# Binding a CARDB domain: a walk through one minibinder's replacements

The target is a CARDB domain-containing protein from Gammaproteobacteria; the chain used here may be only one domain of it. The binder is a 74-residue minibinder that meets it with two helices. Everything below, structures and outcomes alike, was computed; no assay has tested any of it.

Target sequence: MIITAIDLIPVSPVANSAFTAKITVKNQGTVTVNGGYLDVWANQPTVQKCGAFGEQWIEISSLAAGATKTLTVNLRLSGAGAKTLRAFADSWCQTPESNEANNQLTKTYMVK

Starting binder sequence: HLSPEEQEMLASMLQSIQRGKEILEDMQEEVEENGGDPELQAEYDEVKAEFEEQKKKKMKRFLALLAEHRARNQ

Modelled complex:
Amino acid sequence: MIITAIDLIPVSPVANSAFTAKITVKNQGTVTVNGGYLDVWANQPTVQKCGAFGEQWIEISSLAAGATKTLTVNLRLSGAGAKTLRAFADSWCQTPESNEANNQLTKTYMVK
Amino acid sequence: HLSPEEQEMLASMLQSIQRGKEILEDMQEEVEENGGDPELQAEYDEVKAEFEEQKKKKMKRFLALLAEHRARNQ
Repeated sequence: MIITAIDLIPVSPVANSAFTAKITVKNQGTVTVNGGYLDVWANQPTVQKCGAFGEQWIEISSLAAGATKTLTVNLRLSGAGAKTLRAFADSWCQTPESNEANNQLTKTYMVK
Repeated sequence: HLSPEEQEMLASMLQSIQRGKEILEDMQEEVEENGGDPELQAEYDEVKAEFEEQKKKKMKRFLALLAEHRARNQ
């Protein structure tokens, strides 16, 4: 399970206002898996460990081999400047493949 | 009563709650700087209610994850 895209709406969010993150996950394996939870932080530069607790989360649920799914979460944060959004798929490490694939992706963005 | 791993889980949740508090503090300051503008006050009230609901969901999720963690390690 990997994260293939992170898209922000708006591209440069305004501080304290809600913005949307669209996060695309893909099952690169050969069997259907339960993708577990997708956990998301608006600003987290540090790699997270299994059991991490995001600001928002959503169940990925079942994902067929080779399939993708796009999941949407709403976020807010304080403070202008450069930020690092982090998404962590299968954040509880329920699927054996999560350790092999490094199921986290970051996106740097500017908050105004 | 919490193990080191469970303390890390709790700290992660508490960090998220602290970030919500910072947002509310920024918005409250903006309301005050604009003389209690009714539209800014209404937005603050709405976001505050949103974060109170988010706190409940985070606590419920934490308790569920804690129970699952303990079941795995019995």

The site on the target combines strand residues with the loops beside them. Its aromatic surface includes Phe53, Trp57 and Trp92. Charge comes from Asp39, Glu55 and Arg76, and a loop running through Leu77 and Ser78 lies near Asn16. In the starting design, helix 1 of the binder reached Phe53, Glu55 and the Asn16/Ser78 area, while helix 2 covered Trp57, Asp39, Arg76 and part of Phe53. Both helices touched Trp92.

## E43D/M59F

The first round made two replacements in helix 2 of the binder. Neither Glu43 nor Met59 had a lasting contact with the target.

Against the target, the E43D/M59F variant was predicted to perform better than the running best, so both replacements were carried forward. Asp43 and Phe59 did not touch the target either. The contacts therefore do not explain the gain, and the two effects cannot be separated.

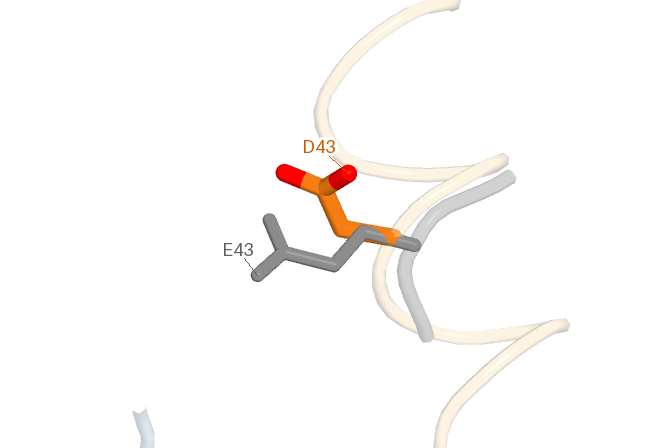
Close-up of E43D, with the old side chain in gray and the new one in orange; target residues would be blue, but none is close enough to be drawn. The close-ups each come from a single predicted structure, whose polar contacts are dashed; some don't hold up in repeat predictions, and the text doesn't count them.

## S16V/Q54F/L65R

Binder Ser16 rested against target Glu55, Gln54 hydrogen-bonded to target Gln56, and Leu65 lay on Phe53 and Trp92.

In this model, S16V/Q54F/L65R appeared to leave the binder far worse at binding the target, and the running best stayed as it was. Val16 touched Gly54 and Glu55, Phe54 only grazed Glu55, and Arg65 kept Trp92 but lost Phe53. One likely factor is the loss of polar Gln54's hydrogen bond, which Phe cannot replace, though the round does not isolate it.

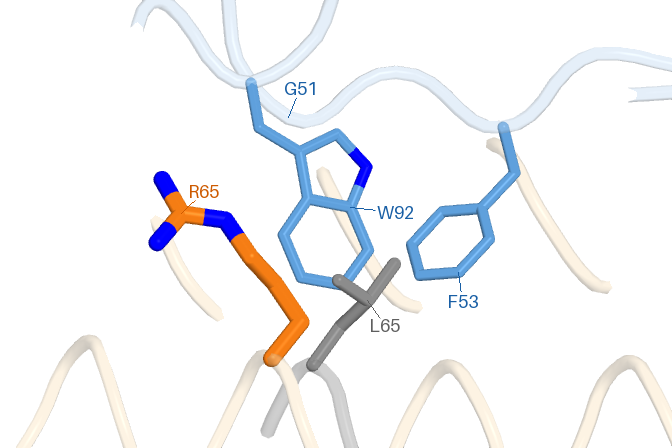
Close-up of L65R beside target residues Gly51, Phe53 and Trp92.

## K58I/L65M

Binder Lys58 lay across target Phe53, Glu55 and Trp57, next to Leu65 on Phe53 and Trp92.

The interaction made by the K58I/L65M variant was predicted to lose strength against the running best, which was kept. Ile58 still met Phe53 and Trp57 but no longer Glu55, while Met65 held its old contacts and added Gly51. Ile is shorter than Lys, which may explain the lost reach to Glu55; whether that drove the result is unclear.

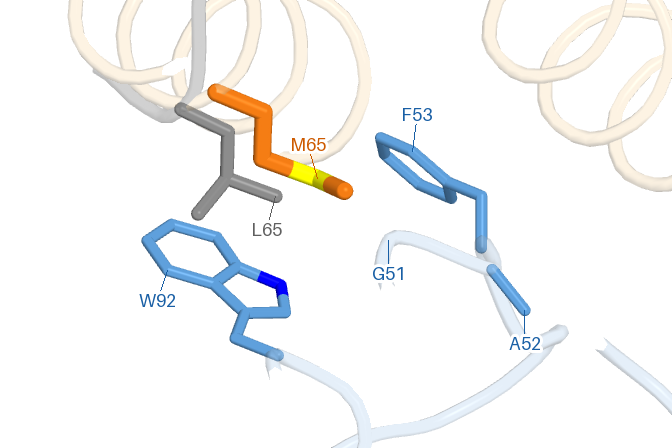
Close-up of L65M beside target residues Gly51, Ala52, Phe53 and Trp92.

## M13T/K57L/F62L

Binder Met13 and Phe62 both pressed on target Phe53, and Lys57 lay along target Trp57.

After M13T/K57L/F62L, the binder was expected to show a large loss in affinity relative to the running best, and none of the three was kept. Thr13 scarcely reached Phe53, while Leu57 and Leu62 held their old partners. Ser16 also lost Glu55. Thr is smaller and more polar than Met, so a thinner hydrophobic cover over Phe53 is a plausible contributor.

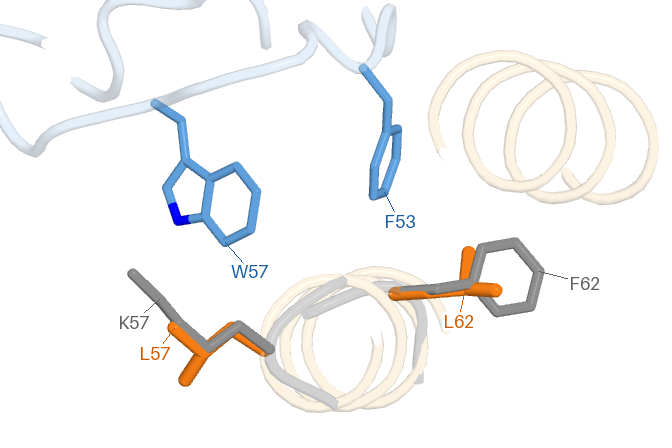
Close-up of K57L and F62L beside target residues Phe53 and Trp57.

## V47T/E50L

Both of these helix 2 positions faced target Arg76: Val47 lay against it, and Glu50 formed a salt bridge with it.

Against the target, the V47T/E50L variant was predicted to perform worse than the running best, so the earlier design stood. Thr47 added a hydrogen bond to Arg76, but Leu50 made no lasting contact. Binder Asp43 picked up a salt bridge with Arg76. The likely weakness is that uncharged Leu cannot pair with Arg76 as Glu does.

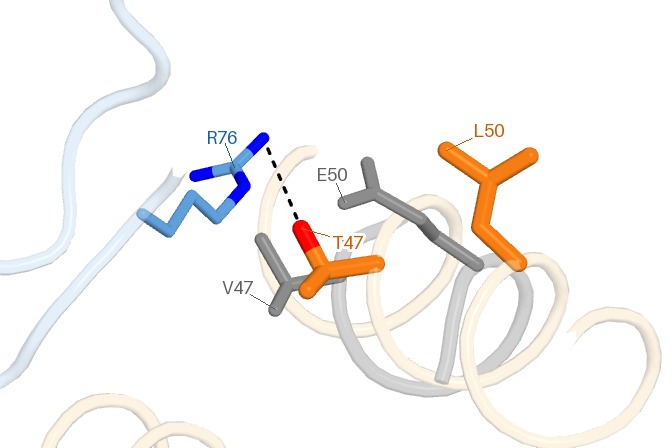
Close-up of V47T and E50L beside target residue Arg76.

## S16E/E22R/R61Q

Binder Ser16 touched target Glu55, and Glu22 just brushed Ser78. Arg61 formed a salt bridge with Asp39 while lying against Phe53 and Trp57.

In this model, S16E/E22R/R61Q appeared to leave the binder far worse at binding the target, and the running best was unchanged. The prediction gave no reliable placement for the variant, so its contacts cannot be read. Loss of the positive charge opposite Asp39 may have contributed, since Gln is neutral.

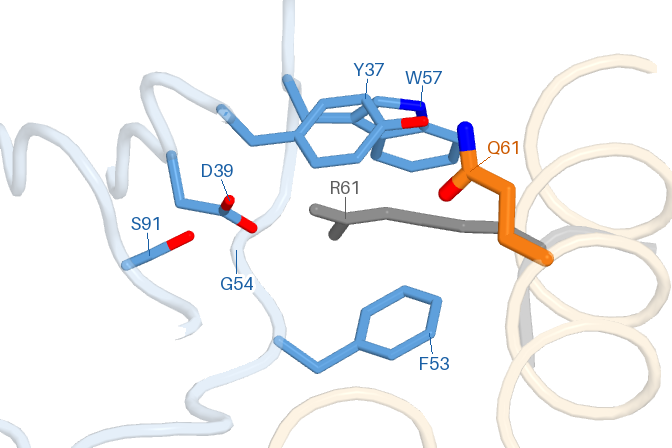
Close-up of R61Q, with the variant laid onto the earlier design's pose, beside target residues Tyr37, Asp39, Phe53, Gly54, Trp57 and Ser91.

## K58I/F62L

This round returned to Lys58, which spanned target Phe53, Glu55 and Trp57, and to Phe62, which lay on Phe53.

The interaction made by the K58I/F62L variant was predicted to lose strength against the running best, which remained in place. Ile58 kept only Trp57, and Leu62 still met Phe53. Ser12 lost its hydrogen bond to the backbone of Phe53, and Ser16 lost Glu55. Leu lacks the aromatic ring of Phe, so a poorer match to Phe53 is possible, but the replacement at 58 is just as open to blame.

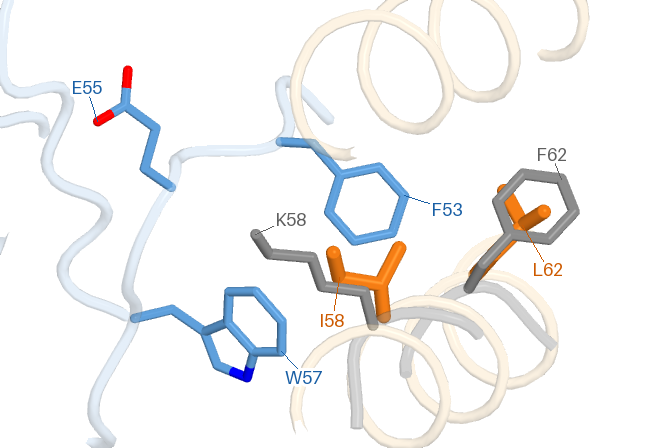
Close-up of K58I and F62L beside target residues Phe53, Glu55 and Trp57.

## I23L

Binder Ile23, in helix 1, nestled among target Asn16, Arg76, Leu77 and Ser78.

After I23L, the binder was expected to show near parity in affinity with the running best, and Ile23 was retained. Leu23 met the same four residues. Elsewhere Met9 moved from Trp92 to Gly51, and Ser12 from Phe53 to Ala52. Ile and Leu are similar in size and equally nonpolar, which probably explains the small effect.

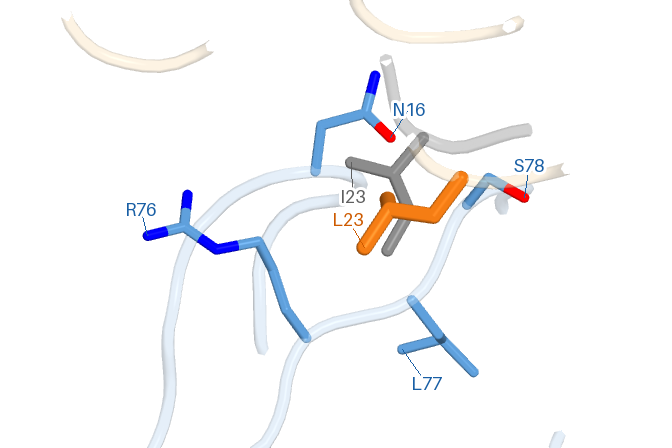
Close-up of I23L beside target residues Asn16, Arg76, Leu77 and Ser78.

## R19A/M27A/R61L

Binder Arg19 formed a salt bridge with target Glu55, and Met27 lay against Asn16. Arg61 paired with Asp39 and covered Phe53 and Trp57.

Against the target, the R19A/M27A/R61L variant was predicted to perform far worse than the running best, and all three replacements were dropped. Again the model found no dependable placement, so there are no new contacts to interpret. Two positive charges facing acidic target residues were removed together, a likely cost that cannot be assigned to either one.

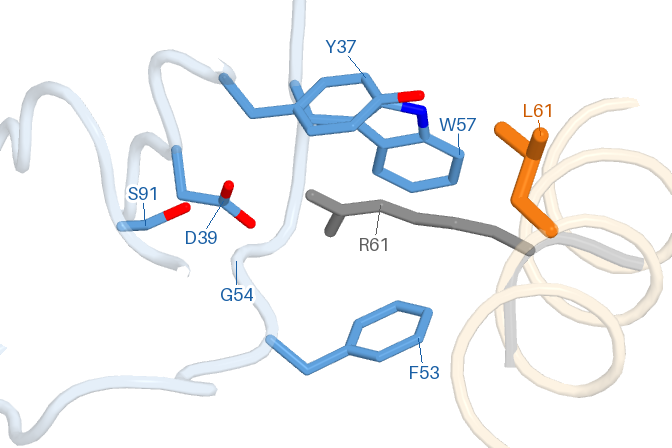
Close-up of R61L, with the variant laid onto the earlier design's pose, beside target residues Tyr37, Asp39, Phe53, Gly54, Trp57 and Ser91.

## L65R

Here L65R was tried alone. Binder Leu65 rested on target Phe53 and Trp92.

In this model, L65R appeared to leave the binder worse at binding the target, so Leu65 stayed. Arg65 hydrogen-bonded to the backbone of Ala52 and kept Trp92, but gave up Phe53. The new hydrogen bond apparently did not repay the cost of putting a charged side chain where a nonpolar one had met an aromatic ring.

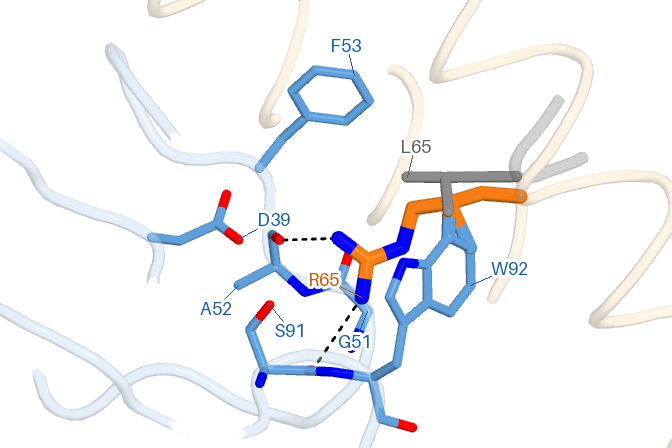
Close-up of L65R beside target residues Asp39, Gly51, Ala52, Phe53, Ser91 and Trp92.

## I23V/L63F/A64I

Binder Ile23 sat among target Asn16, Arg76, Leu77 and Ser78. Leu63 and Ala64, in helix 2, had no lasting target contact.

The interaction made by the I23V/L63F/A64I variant was predicted to gain strength over the running best, and all three replacements were carried forward. Val23 kept all four neighbors, and Phe63 and Ile64 remained off the target. The listed contacts do not account for the gain, nor does the round show which replacement supplied it.

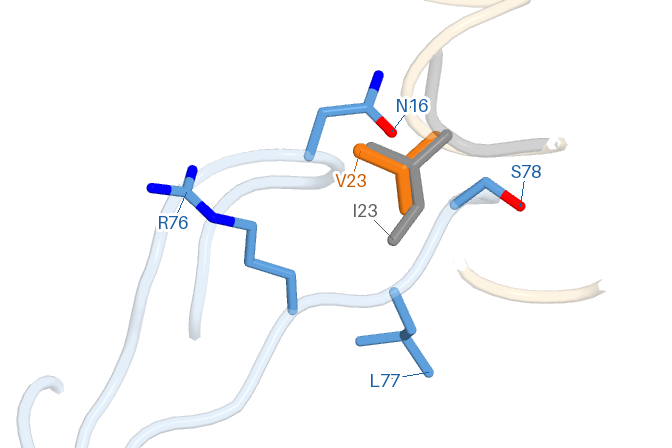
Close-up of I23V beside target residues Asn16, Arg76, Leu77 and Ser78.

## D45N

Binder Asp45, in helix 2, had no lasting contact with the target.

After D45N, the binder was expected to show about the same affinity as the running best, and Asp45 was kept. Asn45 made no contact either, consistent with a position away from the interface where losing a charge matters little.

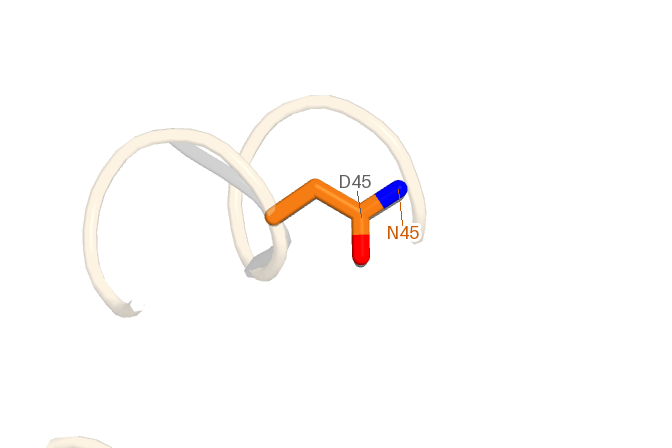
Close-up of D45N, with no target residue close enough to be drawn.

## K58M

Binder Lys58 lay across target Phe53, Glu55 and Trp57, and this time it was replaced alone.

Against the target, the K58M variant was predicted to perform better than the running best, and Met58 was carried forward. It touched the same three residues. Ser16 gained hydrogen bonds to the backbone of Phe53 and Gly54, while Arg19 exchanged its salt bridge with Glu55 for looser packing. Met is long and flexible like Lys but uncharged, which probably suits the two aromatic residues better.

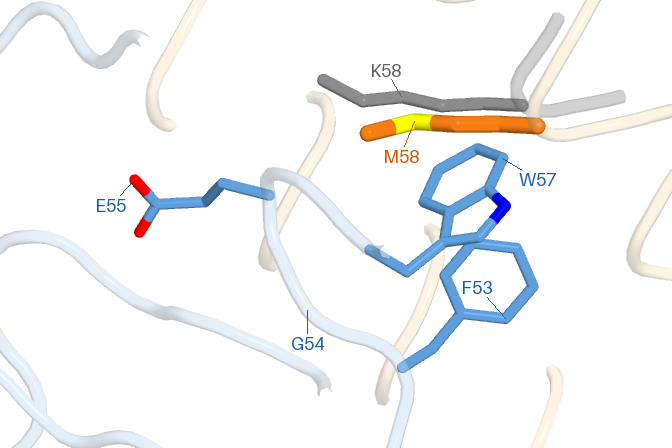
Close-up of K58M beside target residues Phe53, Gly54, Glu55 and Trp57.

## E50Q/K57E/F62M

Binder Glu50 formed a salt bridge with target Arg76, Lys57 lay on Trp57, and Phe62 on Phe53.

In this model, E50Q/K57E/F62M appeared to leave the binder worse at binding the target, and the running best held. Gln50 kept only a hydrogen bond to Arg76, while Glu57 and Met62 held their partners. Arg61 lost Tyr37. Trading a charged pair for a neutral hydrogen bond is one likely cost among the three replacements.

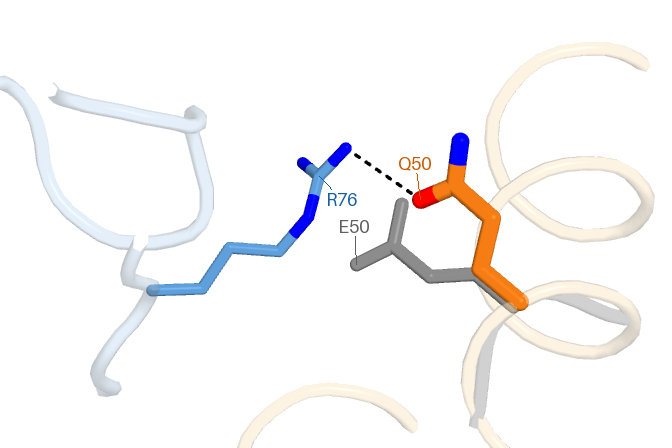
Close-up of E50Q beside target residue Arg76.

## V23I/D43E/M58K

This round reversed three replacements carried forward earlier. Val23 touched Asn16, Arg76, Leu77 and Ser78; Asp43 touched nothing on the target; Met58 covered Phe53, Glu55 and Trp57.

The interaction made by the V23I/D43E/M58K variant was predicted to lose much of its strength against the running best, so Val23, Asp43 and Met58 stayed. Ile23 and Lys58 met the same target residues as before, but Ser16 lost its hydrogen bonds to the backbone of Phe53 and Gly54. Restoring a charge at 58 beside the aromatic residues probably contributed, in keeping with K58M.

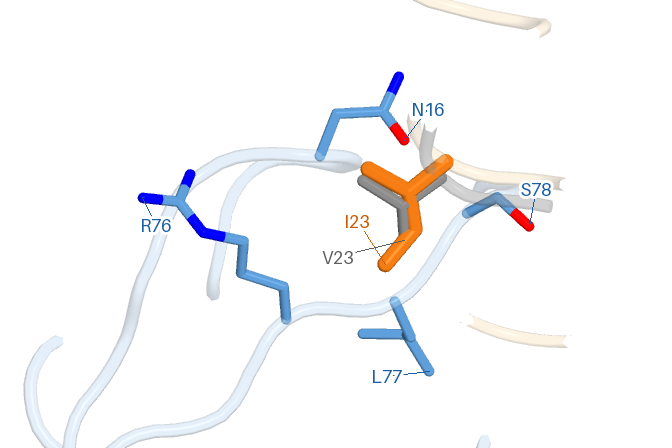
Close-up of V23I beside target residues Asn16, Arg76, Leu77 and Ser78.

## M13Y/E22H/K57M

Binder Met13 lay on target Phe53, Glu22 skimmed Ser78, and Lys57 lay along Trp57.

After M13Y/E22H/K57M, the binder was expected to show a loss in affinity relative to the running best, and none of these was adopted. All three new side chains kept their partners, and Arg19 regained its salt bridge with Glu55. However, Gln54 lost Trp57 and Met58 lost Glu55. These mixed changes do not clearly explain the result.

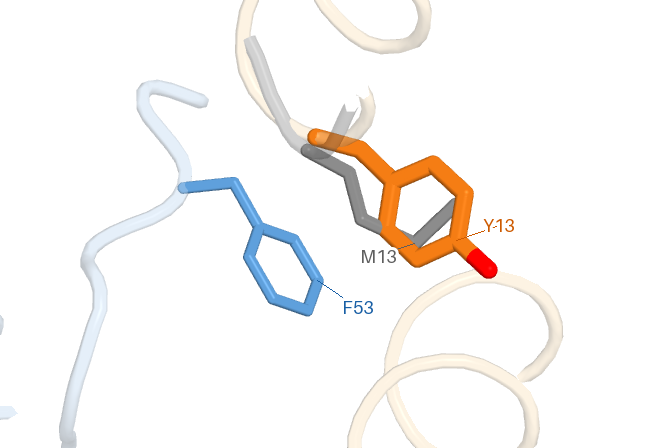
Close-up of M13Y beside target residue Phe53.

## S12T

Binder Ser12, in helix 1, hydrogen-bonded to the backbone of target Phe53 and lay against its side.

Against the target, the S12T variant was predicted to perform worse than the running best, so Ser12 was retained. Thr12 kept the hydrogen bond but shifted its packing to Ala52, and Met58 lost Phe53. The extra methyl group of Thr may be too bulky for this spot.

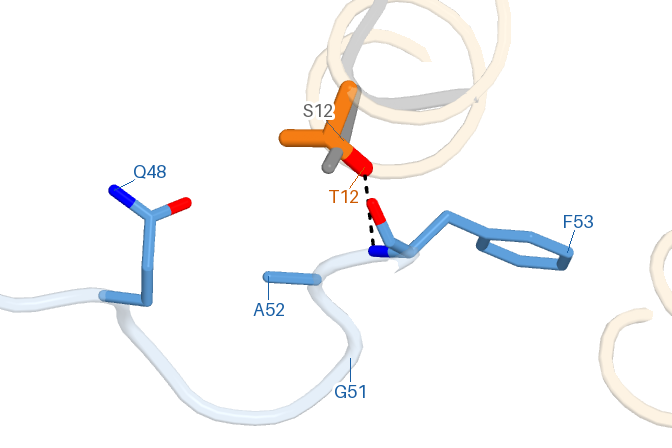
Close-up of S12T beside target residues Gln48, Gly51, Ala52 and Phe53.

## The final design

The overall best is the K58M design, which also carries E43D, M59F, I23V, L63F and A64I. It was predicted to bind far better than the starting design.

Final binder sequence: HLSPEEQEMLASMLQSIQRGKEVLEDMQEEVEENGGDPELQADYDEVKAEFEEQKKKMFKRFFILLAEHRARNQ

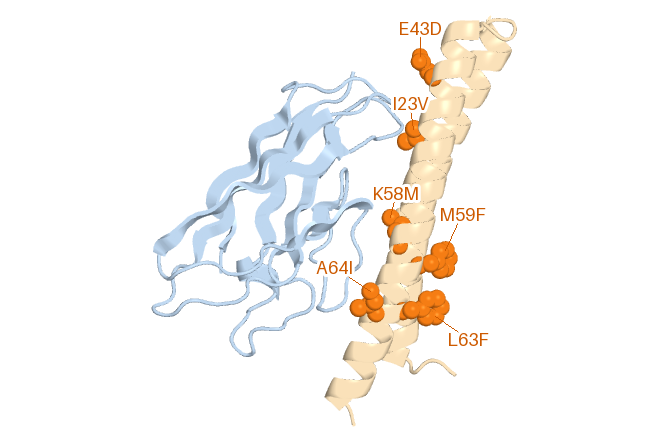
The whole final complex, with the target in pale blue, the binder in pale orange, and the side chains that differ from the start shown as orange spheres.

## What this target wants from a binder

The predictions favor a mostly nonpolar cover over target Phe53, Trp57 and Trp92. At binder position 58, a long, flexible, uncharged Met is the best-supported choice. Position 65 favors Leu, and Arg is best avoided there. Met13 and Phe62 also cover Phe53, but their replacements always came in groups, so the preference for them is tentative.

Around that cover, charges should match. Arg61 faces Asp39, and Glu50 faces Arg76; every variant that neutralized either was predicted to be worse, though always with other replacements. Arg19 lies by Glu55, but its salt bridge was absent from the final design, so its charge looks less decisive.

Small polar residues suit the tight stretch near Phe53. Ser12 was favored over Thr, while Ser16 reaches the backbone of Phe53 and Gly54 in the final design. Position 23 needs a compact nonpolar side chain: Ile and Leu looked interchangeable, and Val's advantage was never isolated.

Finally, some gains came with replacements at positions 43, 59, 63 and 64, which do not touch the target. Contacts alone do not capture everything the predictions reward.